# Antibody Fv variants against a MORN repeat protein

The target is a MORN repeat variant from Variovorax.

Target sequence: MAESAARGPSCGASAVMSWTAYSRPTLRSHHQPSMPIDAELNIAEIPYESGAIRFRYARVMAPDRTRWIRHGLFVAYHENGTVASEGQYVDGKEDGPWRDLHPNGQPAAEGRYSAGRQVGAWRFWKPDGTQEPIADYGE

Starting Fv, with VH and VL each numbered sequentially: VH: QVQLVQSGAEVKKPGASVKVSCKAFGYSFTGYKIHWVRQAPGQGLEWVGWIYSYDGKTRYAQKFQGRVTMTRDTSISTAYMELSRLRSDDTAVYYCARSKPYPYRPLDSWGQGTMVTVSS VL: DIQMTQSPSSVSASVGDRVTIACQASQYVGYFLNWYQQRPGKAPQLLIYKADILHSGVPSRFSGSGSGTDFTLTINSLQPEDFATYYCQQNYDEPYTFGGGTKLEIK

The two are predicted to dock like this:
Amino acid sequence: MAESAARGPSCGASAVMSWTAYSRPTLRSHHQPSMPIDAELNIAEIPYESGAIRFRYARVMAPDRTRWIRHGLFVAYHENGTVASEGQYVDGKEDGPWRDLHPNGQPAAEGRYSAGRQVGAWRFWKPDGTQEPIADYGE
Amino acid sequence: QVQLVQSGAEVKKPGASVKVSCKAFGYSFTGYKIHWVRQAPGQGLEWVGWIYSYDGKTRYAQKFQGRVTMTRDTSISTAYMELSRLRSDDTAVYYCARSKPYPYRPLDSWGQGTMVTVSS
Amino acid sequence: DIQMTQSPSSVSASVGDRVTIACQASQYVGYFLNWYQQRPGKAPQLLIYKADILHSGVPSRFSGSGSGTDFTLTINSLQPEDFATYYCQQNYDEPYTFGGGTKLEIK
């Protein structure tokens, strides 16, 4: 798995800006035709005000070089350090399998995105693990 | 069909309290947060806070801390917002709105609003 | 608190026009920016979330863009039902603040 210690140029005051993202997860390529093949890859770590890690994600420089675009693995954390969300971005939008988790670590939502839209069946759970009605968003 | 139905308009004097209700229909009430947002006459929207219907956890904007209490009754799928020590500048329409409980989800359904008028 | 500044505060336009509304955050909010439409005398309704994703049932003439601090709502081919007040809202950090609104009026 690839490992990165890169800091983004506009990252805040966090002293810890590293991604051990590919120790097990793999950066997946879900190319949009508009993304340049030579785009810069970078790992962003964005903290809460407390200093705890809030987001860790892969990103690429936009073709016009004016902004970063989320592209690849994405993890969000609750302030207590547990995973809040995980999945992938393609060209700035959620794409593929996605999980949201309650602060106690139990799944909250699972399903798929296509270009930022929920698609297909989505499952939801309360924090005690009780499943709620499935929603089907179609394709 | 998702619907949030709020209690009727209230007229209060300065120093009093008001409790607005928001009854949920057509979805699993305990699966969502209920937010409260107010709008003074002719003005914009101001976020007051949320309650998670599942466990009753709350978050309030600092401006309202100490004057607002949010509660819910899961047996009747109803959320409440109580605002105490009312002032004339609390005159507003108070909306409830829901979001999924996981972070960064929008306010995807809104109640019709409750007018609260504070006048002497 | 993150302040949200909308411009213009009002705009007059005709049916069929293209209208652009700007929203600027005082701090980084990523793409956690929502747009709401409020018709006169009605509650707000969700229009766009995560900067550029249309809520279910919202016509494709609406679009959003931006990230970080600068965001835009665009309405292509304005329709009579689009005359309303539009609010941006960041939901990155509490309190979840709204812009001051942009009133869109028929010319």

All structures and changes in binding described here are predictions, not measurements.

1. Problem: In the starting design, our first reference, VH K100 in CDR-H3 rests against target F124. Evaluate the effect of VH K100->F on affinity. Solution: Predicted affinity decreases sharply, and the reference stands. The mutant cannot be placed reliably on the target. The position may need a positive charge or a flexible chain, and phenylalanine offers neither.

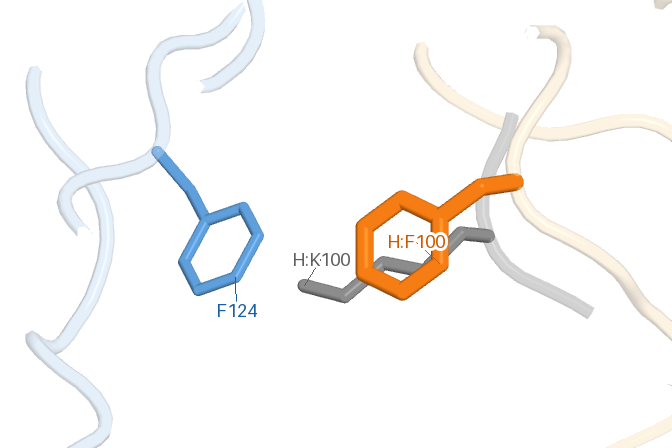
VH K100->F beside target F124, with the old side chain gray, the new one orange and the target blue. Throughout, dashed lines are the polar contacts of just the one model drawn; only those that persist from model to model count as bonds in the text.

2. Problem: VH Y54 in CDR-H2 lies against target K126 and P127 and hydrogen-bonds to the backbone of target D128. Would swapping the reference for the VH Y54->D mutant improve binding? Solution: No, a large setback is predicted, so tyrosine stays. No convincing binding pose emerges. Aspartate could in principle pair with the target lysine, but it probably cannot replace the ring's broad packing surface.

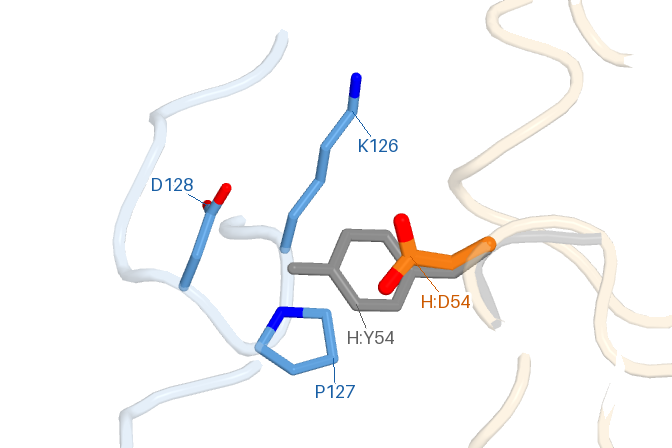
VH Y54->D laid onto the reference pose, with target K126, P127 and D128.

3. Problem: VL G30 in CDR-L1 makes no lasting contact with the target. Is binding preserved in the VL G30->E mutant? Solution: Predicted binding is preserved and improved, and this mutant becomes the reference. The glutamate forms a salt bridge with target R70, and the pose shifts. VH Y54 gains packing against target P103 and N104, VH K57 pairs with target E79, and VH K100 loses its packing against target F124. The charge pair at R70 likely helps, though the shift may contribute too.

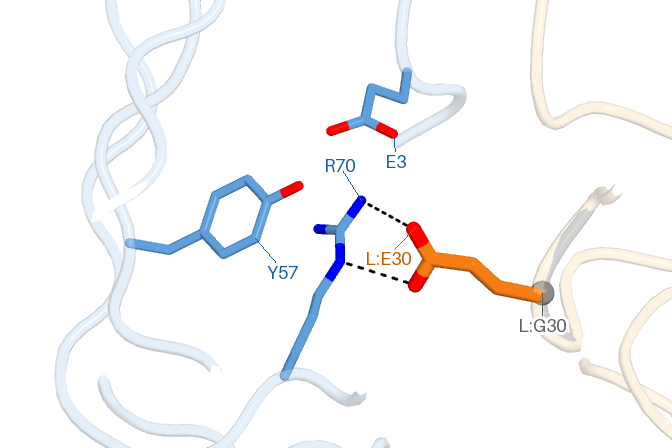
VL G30->E with target E3, Y57 and R70, the old binder laid onto the new pose.

4. Problem: VL F32 in CDR-L1 sits against target R70. Answer with up, down or flat: how does VL F32->W affect binding? Solution: Down, steeply, in the prediction, so phenylalanine is kept. The mutant has no dependable pose. Both rings can lie against an arginine, but the larger indole may not fit here.

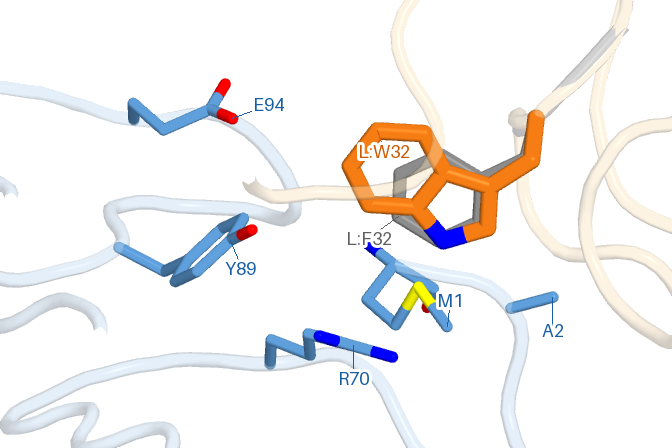
VL F32->W laid onto the reference pose, near target R70, Y89 and E94.

5. Problem: VH Y104 in CDR-H3 both leans on target R70 and hydrogen-bonds to it. State how VH Y104->G alters the interaction. Solution: The modelled interaction is greatly diminished, and the mutation is dropped. The complex has no trustworthy arrangement. Glycine removes both ring and hydroxyl, which probably costs the hold on R70 and may also loosen the loop.

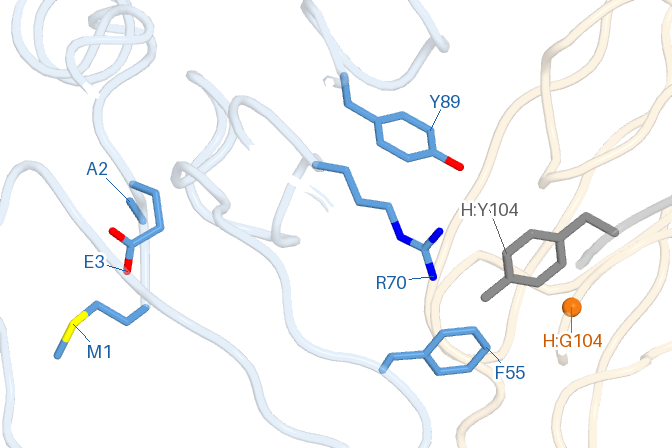
VH Y104->G with target F55, R70 and Y89.

6. Problem: VL K50 in CDR-L2 forms a salt bridge with target E94 and a hydrogen bond to the backbone of target G116. Assess whether VL K50->Y is likely to gain or lose affinity. Solution: It is predicted to lose a great deal, so lysine remains. Where this mutant would sit is uncertain. A neutral tyrosine cannot form the salt bridge, and its ring may suit this polar site poorly.

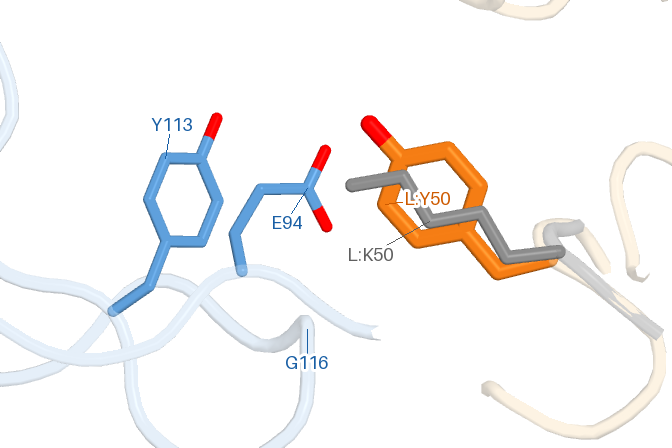
VL K50->Y laid onto the reference pose, with target E94, Y113 and G116.

7. Problem: VL Y28 in CDR-L1 lies along target R67. Evaluate the effect of VL Y28->F on affinity. Solution: There is no discernible effect on predicted affinity, and the reference is unchanged. Phenylalanine meets R67 too, suggesting that the ring matters more than the hydroxyl. Elsewhere, VH Y54 loses a hydrogen bond to target N104 and VH Y102 loses packing against target A109, at no evident cost.

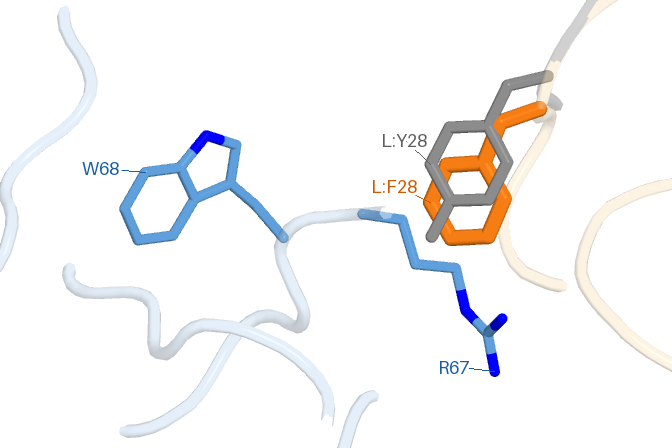
VL Y28->F with target R67 and W68.

8. Problem: VH G31 in CDR-H1 has no consistent contact with the target. Would swapping the reference for the VH G31->S mutant improve binding? Solution: Yes, a large improvement is predicted, and this becomes the reference. Serine only brushes target H102, W125, K126, P127 and E132. Such light contacts do not explain so large a gain, though serine may fill a small gap or steady the loop.

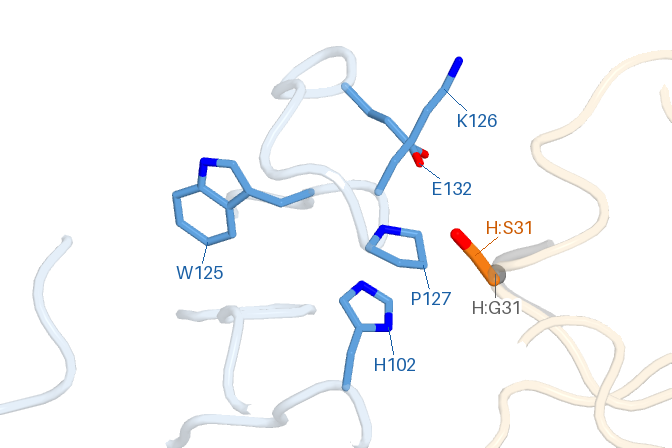
VH G31->S with target H102, W125, K126, P127 and E132.

9. Problem: With VH S31 now in place, VH Y104 nestles against target F55 and R70 and hydrogen-bonds to R70. Is binding preserved when VH Y104->G is made in this reference? Solution: No, predicted binding is greatly reduced, and tyrosine is retained. Again no reliable pose is found. The serine in CDR-H1 apparently cannot make up for the loss of this aromatic anchor in CDR-H3.

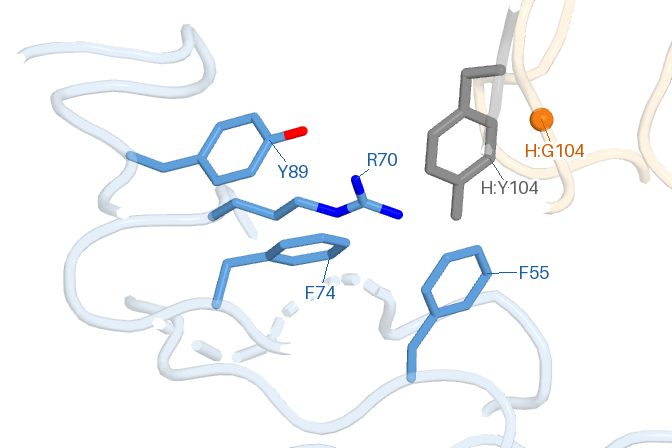
VH Y104->G with target F55, R70, F74 and Y89.

10. Problem: VL D93 in CDR-L3 pairs with target R54 in the starting design but has no stable target contact in the reference. Up, down or flat: how does VL D93->A affect binding? Solution: Flat, as computed, so the reference keeps aspartate. Alanine makes no stable contact either, which suggests that the charge is dispensable in this pose.

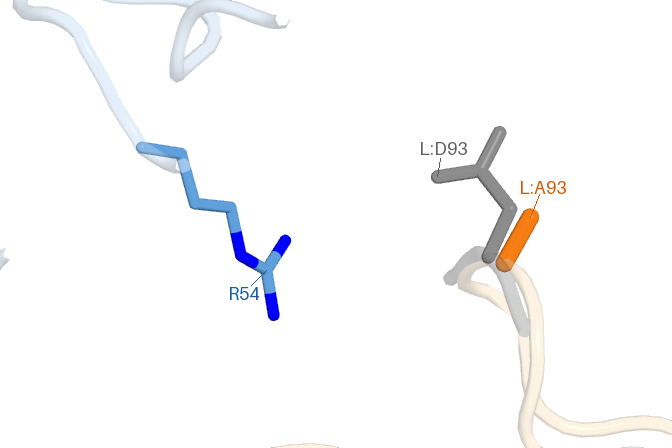
VL D93->A with target R54.

11. Problem: VL E30 holds a salt bridge with target R70. State how VL E30->D alters the interaction. Solution: The predicted interaction is diminished, and glutamate stays. Aspartate keeps the charge but only grazes R70. Being one methylene shorter, it probably lacks the reach for the salt bridge, a contact that glycine also fails to make.

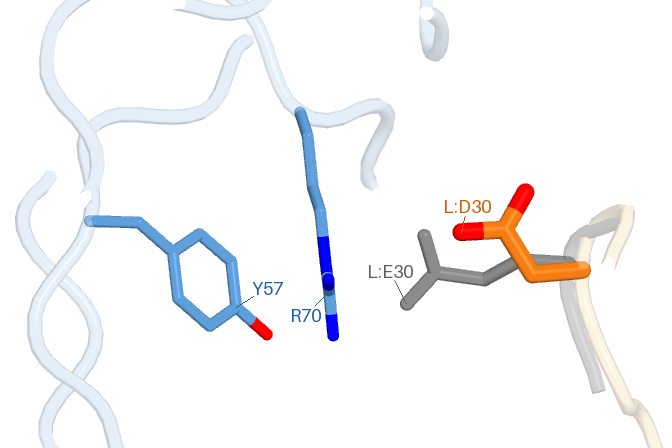
VL E30->D with target Y57 and R70.

12. Problem: VL I53 in CDR-L2 presses against target R117. Assess whether VL I53->Y is likely to gain or lose affinity. Solution: A heavy loss is expected, so isoleucine is kept. Tyrosine still meets R117. Elsewhere, VH S31, Y52 and R59 gain polar contacts with target E132, H102 and E79, respectively, and VH R59 is no longer close to the like charge of target R54. VH Y54, however, loses its packing against target P103 and N104. These mixed changes do not readily explain the result, although the bulkier ring may disturb the overall fit.

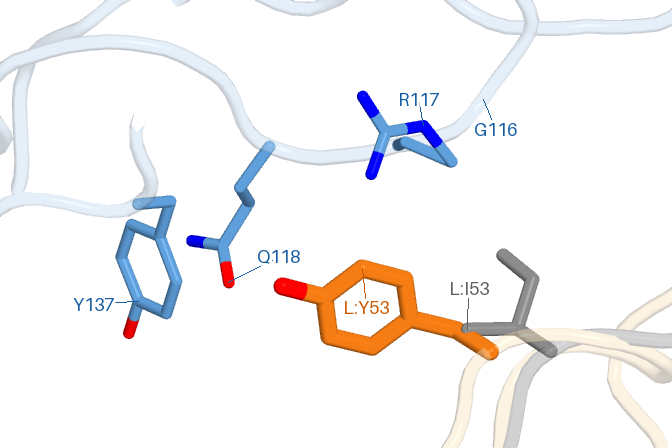
VL I53->Y with target G116, R117, Q118 and Y137.

13. Problem: VH K100 now makes only glancing contact with target F124. Evaluate the effect of VH K100->R on affinity. Solution: Predicted affinity increases greatly, and this mutant becomes the reference. Arginine itself just skims target A108, A109 and F124. Nearby, VH Y102 trades packing against target A108 for A84 and L101, and hydrogen-bonds to the L101 backbone. VH Y54 loses its packing against target N104, and VH R59 no longer lies near the like-charged target R54. Arginine keeps the charge and flexibility that phenylalanine lacks, and may help indirectly by reseating CDR-H3.

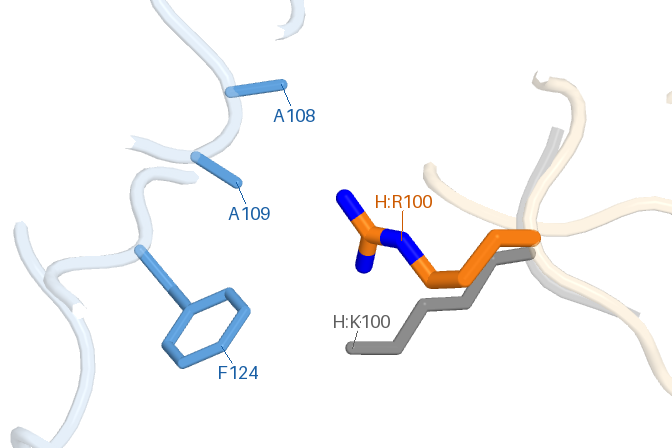
VH K100->R with target A108, A109 and F124.

14. Problem: VH T30 in CDR-H1 is in faint contact with target P127. Would swapping the reference for the VH T30->S mutant improve binding? Solution: No, it is predicted to be a lateral change, and threonine stays. Serine meets P127 just as lightly, so the methyl group seems to contribute little.

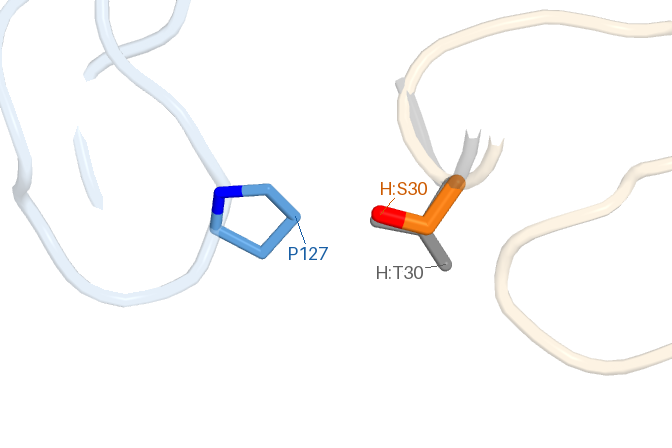
VH T30->S with target P127.

The best design overall is mutant 13, which carries VH G31->S + VH K100->R + VL G30->E and is predicted to bind far better than the starting design.

Final sequence: VH: QVQLVQSGAEVKKPGASVKVSCKAFGYSFTSYKIHWVRQAPGQGLEWVGWIYSYDGKTRYAQKFQGRVTMTRDTSISTAYMELSRLRSDDTAVYYCARSRPYPYRPLDSWGQGTMVTVSS VL: DIQMTQSPSSVSASVGDRVTIACQASQYVEYFLNWYQQRPGKAPQLLIYKADILHSGVPSRFSGSGSGTDFTLTINSLQPEDFATYYCQQNYDEPYTFGGGTKLEIK

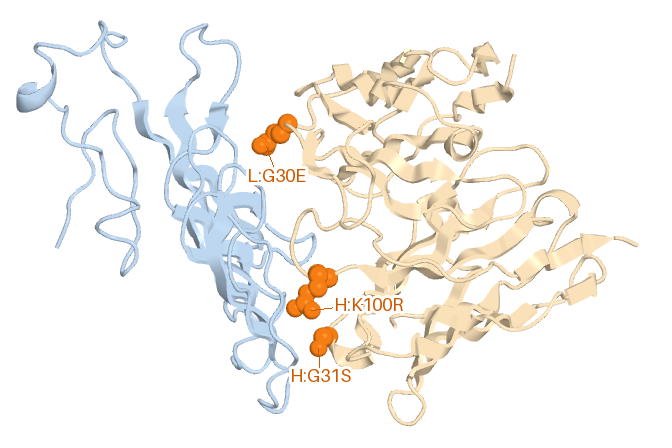
The final complex, with the target pale blue, the binder pale orange and the side chains that differ from the start as orange spheres.

The predictions favor a binder that surrounds target R70 with a glutamate at VL 30, a phenylalanine at VL 32 and a tyrosine at VH 104, which also lies against target F55. They favor lysine at VL 50 opposite target E94, isoleucine at VL 53 against target G116 and R117, and tyrosine at VH 54 against target P103 and P127. Serine at VH 31 and arginine at VH 100 are strongly preferred despite their light contacts.

The final model also sets VH Y102 against target A84, D100 and L101, and pairs VH R105 with target D100 and VL D52 with target K93, though no mutant tests these positions. VL 28 tolerates phenylalanine, VL 93 alanine and VH 30 serine.

The predictions argue against larger aromatic side chains at VL 32 or VL 53, and against replacing the positive charge at VL 50 or VH 100 with a ring. They also disfavor shortening the acid at VL 30 and stripping the ring from VH 54 or VH 104.